The starting design is a nanobody modelled against a bacterial DoxX family protein. Every effect described here comes from scoring the interface of a predicted structure, so neither the structures nor the outcomes are measured.

Target: MNAPKLSGSTLQNLGLLVLRVGVGSSMFLNHGLGKLLAGPEKWEKVGGAMEMVGISFLPLFWGFMAAFAESIGSLMLVLGLKTRLAAFLLACTMVMAALTHLNLPPEEARAGWSGASHALEFLSVSVALICLGGGAWGLDRKG

Starting nanobody: DVQLQASGGGSVQAGGSLRLSCVASQNVPYFFHTGWYRQVPGSQRERVALIYPGTPEYAGSVEGRFTISRDNAKNSIYLQMNNLKPEDSAVYYCRAHNFLDYWGQGTQVTVSS

Predicted structure:
């Protein structure tokens, strides 16, 4: 077998695929689907978190956008469709999720940095995907 | 520096009602985890009611009898307590948490049988 080297672009495309599929599948199955299916009452509660940054209007809309980002946006990441947009939406929801955990009273379950860690990990990957795009092995290949 | 002033406690016969008020000393517009707690001497404080953005949550022992509400324009939260029972007797404390933890001084509620 002649394997002089894997090209850098091939390894980059594989890495981006692994990130998109891993993060997107995990986010969709473990967070997004349930949130999307939970309905308007849950969406309003989730959207109320925007009060932490001074936004008290339209909590139903904000909660729906979080559910959308974590469900449909996560599937878009898996497929590599509008990858930078999907990653941006997910990053926004992960910032708010992290702030929610950091703002919880210390006696609450999932309070503090330990409780925020999952959101921060997803935030880091989302920012990387905003910067790097989806690679050539996704539907964003301008073709 | 935020100070919470609790009021509205008092003595009432079983089956009666009281309304507790908690007023913040300055504009604290974003009480993210706000609620009422109560404590009987010798016991730990127990959560009575929390108001989150959206639907309030209540301890099971007060569900259907107590109602928490918030008036952001007045920097206030309220606890309407109906159909009071002797076991509701306690000192009631309001709490506001937004990265920092603030507690009111407490107001005594005494329910006679």
């Amino acid at each position: 077998m002649n394997a002089p080297k894997l090209s850098g672009s091939t390894l980059q495309n594989l890495g981006l695929l692994v990130l998109r599929v891993g993060v997107g599948s995990s986010m969709f199955l473990n967070h997004g689907l349930g949130k999307l299916l939970a309905g308007p009452e849950k969406w309003e509660k989730v959207g109320g978190a925007m009060e932490m940054v001074g936004i008290s209007f339209l909590p139903l809309f904000w909660g729906f956008m979080a559910a959308f980002a974590e469900s449909i946006g996560s599937l878009m990441l898996v497929l590599g469709l509008k990858t930078r947009l999907a990653a941006f939406l997910l990053a926004c929801t992960m910032v708010m999720a992290a702030l929610t955990h950091l703002n919880l009273p210390p006696e609450e379950a999932r309070a503090g940095w330990s409780g925020a860690s999952h959101a921060l990990e997803f935030l880091s990957v989302s920012v990387a995907l905003i910067c790097l795009g989806g690679g050539a092995w996704g539907l964003d290949r301008k073709g | 520096d935020v100070q919470l002033q609790a009021s509205g406690g008092g003595s009432v016969q079983a089956g009666g009602s009281l309304r507790l008020s908690c007023v913040a000393s300055q504009n604290v517009p974003y009480f993210f985890h706000t609620g009422w707690y109560r404590q009987v001497p010798g016991s730990q404080r127990e959560r009575v009611a929390l108001i989150y953005p959206g639907t309030p949550e209540y301890a099971g022992s007060v569900e259907g009898r107590f109602t928490i509400s918030r008036d952001n324009a007045k920097n206030s939260i309220y606890l309407q307590m109906n159909n009071l029972k002797p076991e509701d007797s306690a000192v009631y404390y309001c709490r506001a948490h937004n990265f920092l933890d603030y507690w009111g001084q407490g107001t005594q509620v005494t329910v006679s049988s």

Numbering runs sequentially along each chain, without an antibody scheme. In the binder's CDR1, Tyr30 touches target Gly54, Phe32 lies against target Ala49, Met52, Thr100 and Asn103, and His33 meets target Leu104 and Pro105. In CDR2, Pro53 rests on target Gly48 and Glu57 pairs with target Lys45. From CDR3, Arg95, His97 and Phe99 line the target's Leu102 to Glu107 stretch. Framework Arg47 and Arg70 form salt bridges with target Glu108 and Glu51, respectively.

Each mutant is built from and compared with the reference, the best design so far.

## Mutant 1

Q: What do Y52H and T55D do in CDR2?

A: Predicted binding is weaker. Binder Tyr52 has no steady contact, and Thr55 only grazes target Glu41. An aspartate there might repel that glutamate, but the mutant cannot be placed reliably, so the cause is uncertain.

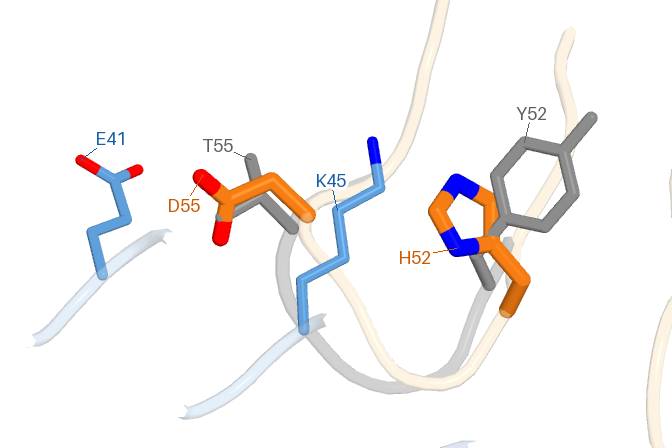
Y52H and T55D are overlaid on the earlier pose near target Glu41 and Lys45, with old side chains gray, new ones orange and target residues blue. Each close-up shows one of several predicted models, with close polar atoms joined by dashes; the discussion ignores those that don't recur across predictions.

## Mutant 2

Q: How do T55L, R95Y, N98Q and F99Q fare together?

A: Computed binding goes down. Tyrosine cannot reproduce binder Arg95's salt bridge with target Glu107, and glutamine lacks the ring that Phe99 lays against target Leu102 and Asn103. Either could matter, though no dependable pose emerges.

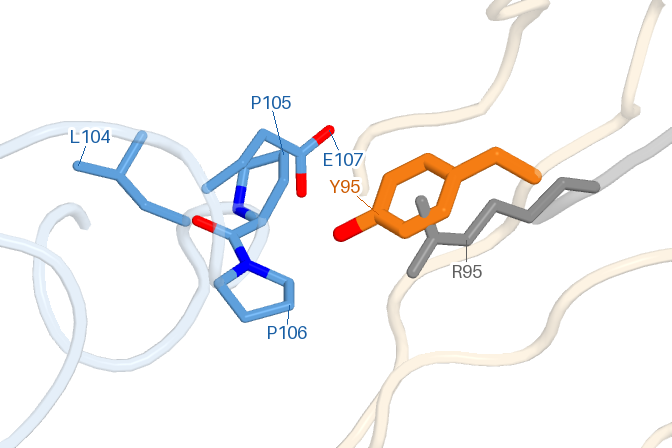
R95Y is shown with target Leu104, Pro105, Pro106 and Glu107.

## Mutant 3

Q: What happens with F99W alone, in CDR3?

A: The substitution is predicted to be advantageous, and this mutant becomes the reference. Binder Trp99 keeps the contacts with target Leu102 and Asn103, including its backbone hydrogen bond to Asn103, and also reaches target Leu99. The larger ring probably covers more nonpolar surface. Elsewhere, binder His33 gains target Glu108, while Tyr30 leaves target Gly54.

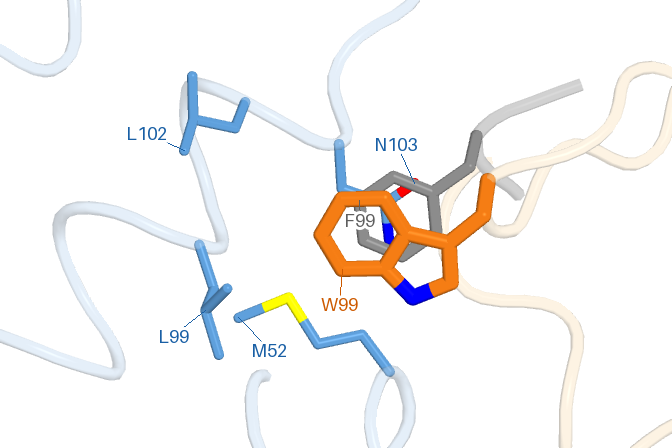
F99W is shown with target Met52, Leu99, Leu102 and Asn103.

## Mutant 4

Q: What is the effect of F32I in CDR1?

A: The mutant is less likely to bind, by the model. Binder Phe32 lies against target Thr100 and Asn103, whereas isoleucine touches target Met52 instead. That nonpolar contact apparently does not repay the loss of the old partners.

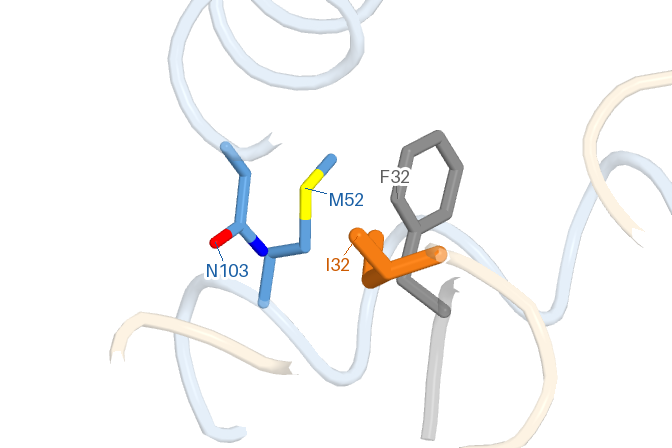
F32I appears near target Met52 and Asn103, with the old binder overlaid on the new pose.

## Mutant 5

Q: And F32V, G54Y, T55W and W99L, spread across the CDRs?

A: Predicted binding is much weaker, with no trustworthy pose. The binder loses the rings at 32 and 99 that flank target Asn103, and gains bulk at 54 and 55, which only brush target Lys45. Lost contact and crowding are both plausible causes.

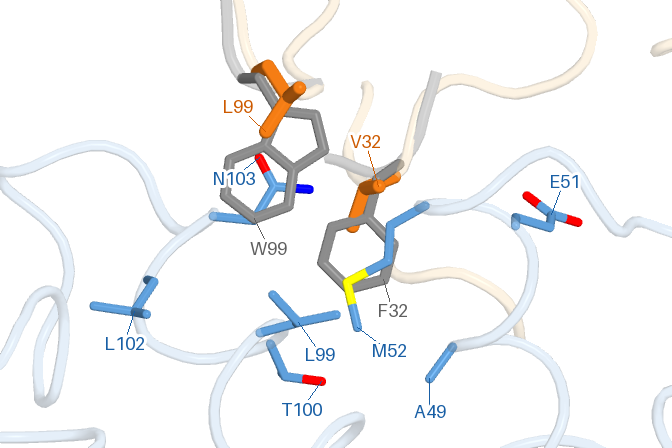
W99L and F32V are overlaid on the earlier pose near target Met52, Leu99, Thr100, Leu102 and Asn103.

## Mutant 6

Q: What follows from T55L with W99Y?

A: The pair is predicted to be very damaging, and the model finds no convincing arrangement. Tyrosine is aromatic, but its smaller ring and polar hydroxyl may suit target Leu99 and Leu102 less well than tryptophan. Binder Leu55 could also contribute.

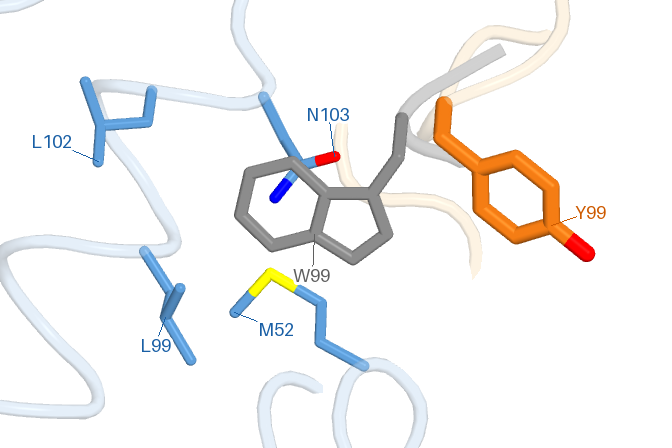
W99Y is shown with target Met52, Leu99, Leu102 and Asn103.

## Mutant 7

Q: What do H33F in CDR1 and P53Q in CDR2 bring?

A: Computed binding goes up, making this the new reference. Binder Phe33 keeps the histidine's contacts with target Pro105 and Glu108 and adds Leu104, a natural partner for a nonpolar ring. Gln53 lightly touches target Lys45, Ala49 and Thr100, where proline had no steady contact. The pose also shifts: binder Tyr30 regains target Gly54, and Trp99 hydrogen bonds to the backbone of target Met52. Neither substitution can take sole credit.

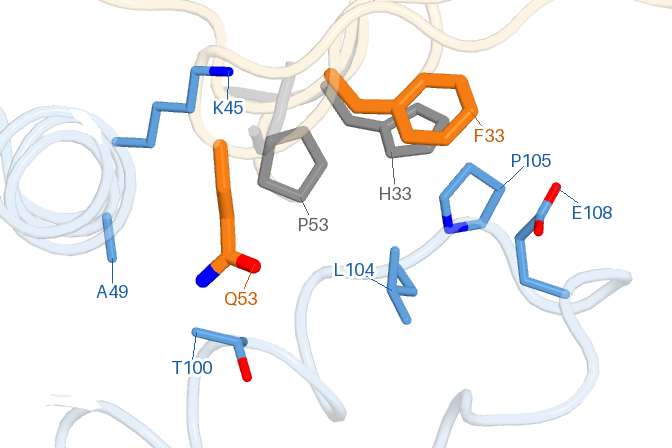
H33F and P53Q are shown with target Lys45, Ala49, Thr100, Leu104, Pro105 and Glu108.

## Mutant 8

Q: How does the set Y30F, F32Y, Y52D and N98L perform?

A: It is predicted to destabilize the complex greatly, leaving the pose unresolved. Binder Tyr52 now lies against target Leu104 and Arg110, a surface aspartate would cover poorly. Leucine also cannot make binder Asn98's side-chain hydrogen bond to target Asn103. The individual costs are unknown.

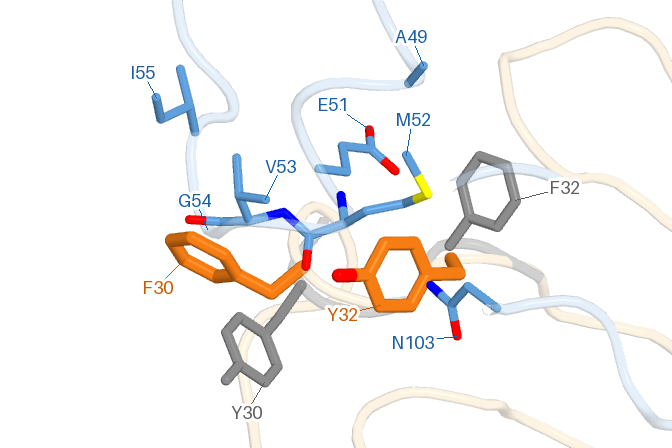
F32Y and Y30F are overlaid on the earlier pose near target Ala49, Glu51, Met52, Gly54 and Asn103.

## Mutant 9

Q: What about F33L with W99H?

A: Computed binding drops sharply, and no reliable pose is found. Both side chains shrink, which may leave less binder surface against target Leu104 and Pro105 at position 33, and against target Leu99 and Leu102 at position 99.

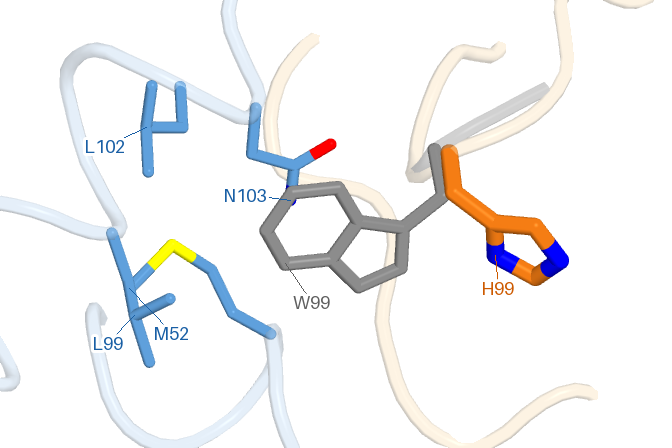
W99H is overlaid on the earlier pose near target Met52, Leu99, Leu102 and Asn103.

## Mutant 10

Q: What results from Y30I, F32L, Y52I and R95T?

A: By the model, this mutant is far less likely to bind. Binder Leu32 and Thr95 hold no steady contacts, giving up the target patch around Thr100 and the salt bridge to target Glu107. The isoleucines merely skim the target, and binder Arg70 loses target Glu51. The interface thins in several places at once.

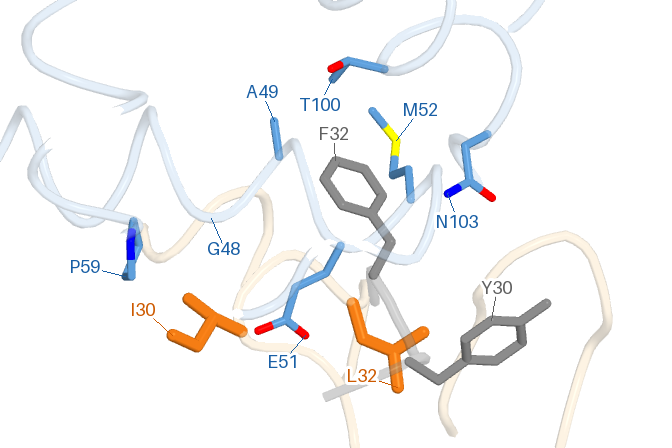
F32L and Y30I are shown with target Gly48, Ala49, Glu51, Met52, Thr100 and Asn103.

## Mutant 11

Q: How does Q53P, restoring the proline, fare alongside N98D?

A: Predicted binding weakens. Binder Pro53 loses the glutamine's light contacts. Asp98 still hydrogen bonds to target Asn103 but no longer touches target Met52, perhaps because a charge suits that nonpolar neighbour poorly. Binder Tyr30 and Phe32 also lose target Gly54 and Ala49, respectively.

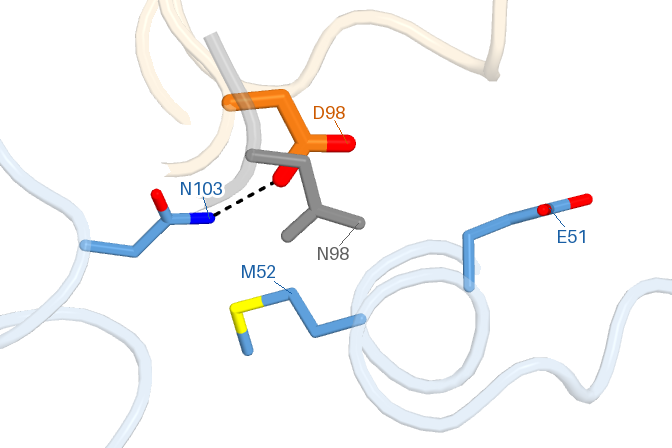
N98D is shown with target Glu51, Met52 and Asn103.

## Mutant 12

Q: What happens with F31N, F33L, G54L and H97R?

A: The combination is predicted to be highly damaging, and its placement is uncertain. Binder Phe33 and His97 both rest on target Pro105, and His97 hydrogen bonds to the backbone of target Asn103. Replacing both rings may disturb that fit, although the other substitutions cannot be excluded.

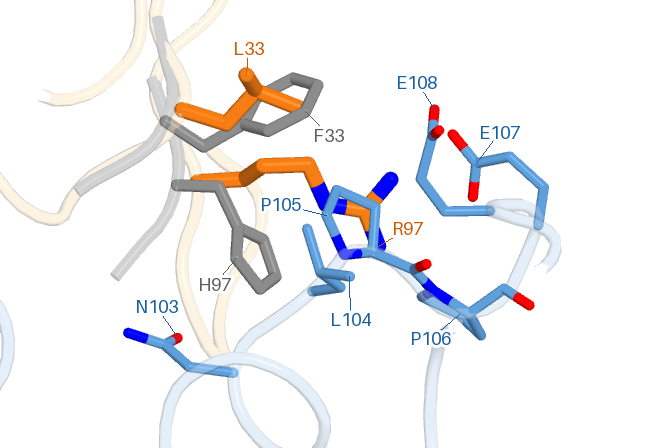
F33L and H97R are overlaid on the earlier pose along target Asn103 to Glu108.

## Mutant 13

Q: What does H97M do by itself in CDR3?

A: Computed binding falls. Methionine keeps target Pro105 and adds Leu104, but gives up the hydrogen bond to the target's Asn103 backbone. Binder Tyr52 gains a hydrogen bond to the backbone of target Thr100, and Trp99 settles against target Met52, while Tyr30 loses target Gly54. In this setting, the losses seem to outweigh the gains.

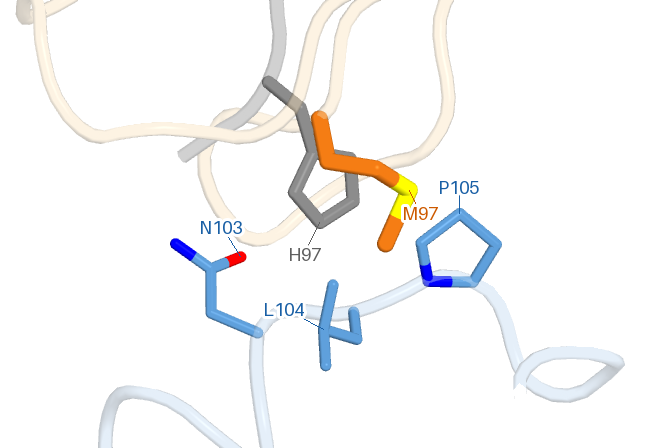
H97M is shown with target Asn103, Leu104 and Pro105.

## Mutant 14

Q: How do F32Y and R95S behave as a pair?

A: Binding is predicted to be far weaker, without a credible pose. Serine cannot replace the binder's salt bridge to target Glu107, and tyrosine adds a hydroxyl that may fit poorly among target Ala49, Met52, Thr100 and Asn103.

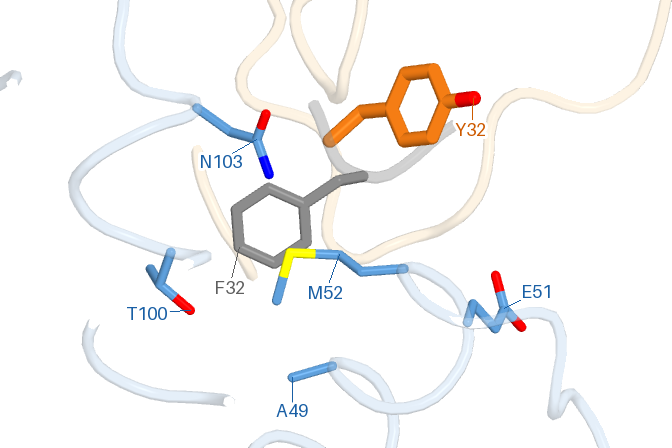
F32Y is shown with target Ala49, Glu51, Met52, Thr100 and Asn103.

## Mutant 15

Q: What comes of the glycine substitutions Y30G and R95G?

A: They are predicted to destabilize the complex severely, and the model cannot settle on a pose. The binder loses the side chains that meet target Gly54, Pro105 and Glu107. Glycine may also loosen the loops.

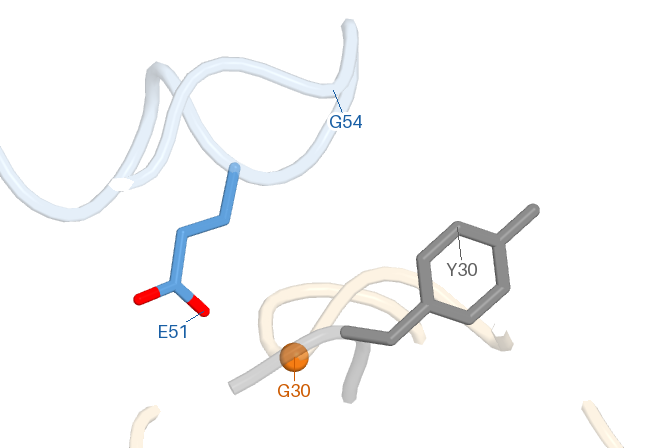
Y30G is shown with target Glu51 and Gly54.

## Mutant 16

Q: What is the effect of R95N alone?

A: The model rates this mutant less likely to bind. Binder Arg95 touches target Pro105 and pairs with Glu107, while the short, neutral asparagine holds neither. Binder Arg70 also loses target Glu51. This isolated change suggests that arginine's reach and charge matter, consistent with the earlier mutants that replace it.

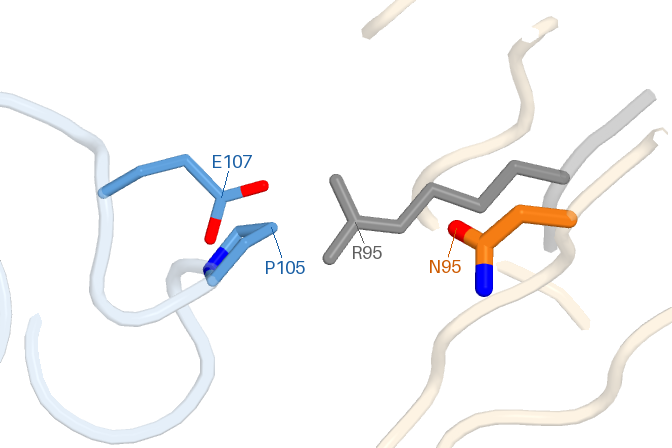
R95N is shown with target Pro105 and Glu107.

## Mutant 17

Q: What do F33Y and Y52D do together?

A: Computed binding goes down steeply, with no dependable pose. Both binder positions border target Leu104, and both become more polar, which probably suits that leucine poorly. Any attraction between binder Asp52 and target Arg110 appears insufficient to compensate.

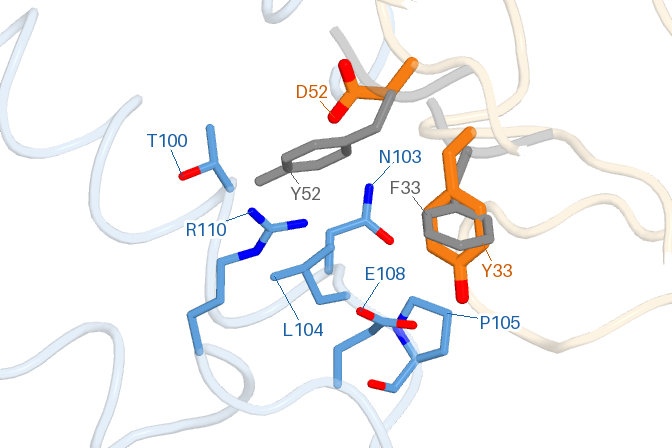
F33Y and Y52D are overlaid on the earlier pose near target Thr100, Leu104, Pro105, Glu108 and Arg110.

## Mutant 18

Q: How do F32N, Y52W, H97M and L100G fare together?

A: Predicted binding is stronger, and this mutant becomes the reference. Binder Asn32 loses target Ala49 but keeps Met52, Thr100 and Asn103, adding hydrogen bonds to the backbones of the last two. Binder Trp52 keeps target Leu104 and Arg110, adds Thr100 and His101, and hydrogen bonds to the Thr100 backbone.

Binder Met97, unfavorable alone, again trades its hydrogen bond for contact with target Leu104. Asn32 may compensate by engaging the same Asn103 backbone, though no substitution's share is isolated. Binder position 100 has no steady contact before or after. Binder Tyr30 moves from target Gly54 to Gly48, Ala49 and Met52, and Arg70 loses target Glu51.

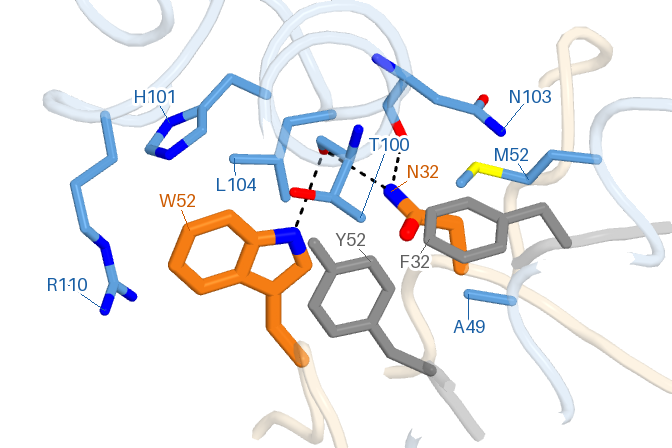
F32N and Y52W are shown with target Met52, Thr100, His101, Asn103, Leu104 and Arg110.

## The final design

Mutant 18 is the best overall, with a confidently modelled interface and much stronger predicted binding than the start. It carries F32N, H33F, Y52W, P53Q, H97M, F99W and L100G.

Final nanobody: DVQLQASGGGSVQAGGSLRLSCVASQNVPYFNFTGWYRQVPGSQRERVALIWQGTPEYAGSVEGRFTISRDNAKNSIYLQMNNLKPEDSAVYYCRAMNWGDYWGQGTQVTVSS

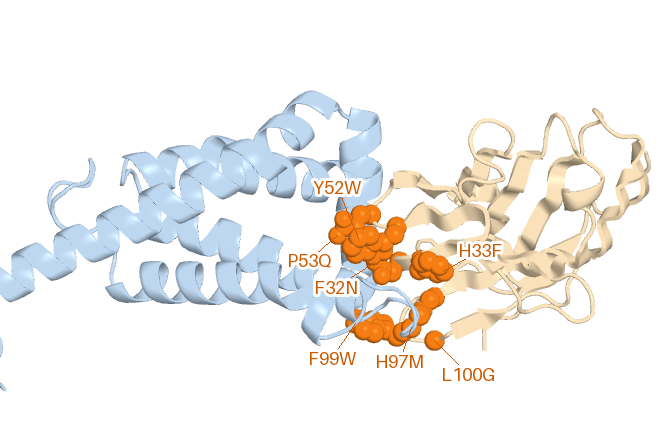
The final complex shows the target in pale blue, the binder in pale orange and the side chains that differ from the start as orange spheres.

## What this target wants

The predictions favor a binder that grips the target's helix end at Leu99 to Leu102 and the loop that follows. The clearest single-substitution evidence supports tryptophan at binder 99, against target Leu99 and Leu102, and arginine at binder 95, paired with target Glu107.

Results from combinations favor phenylalanine at binder 33 and tryptophan at 52, both against target Leu104. Position 32 seems to need contact with target Thr100 and Asn103, through either phenylalanine's ring or asparagine's hydrogen bonds. Methionine at 97 is supported only in the final combination. Around this core, binder Tyr30 covers the target helix near Met52, Asn98 hydrogen bonds to target Asn103, and Gln53 to target Thr100.

The predictions argue against removing binder Arg95, placing isoleucine at 32 or changing His97 to methionine alone. Smaller side chains at binder 99, leucine at 33 and aspartate at 52 also look unfavorable, though these appear only alongside other substitutions.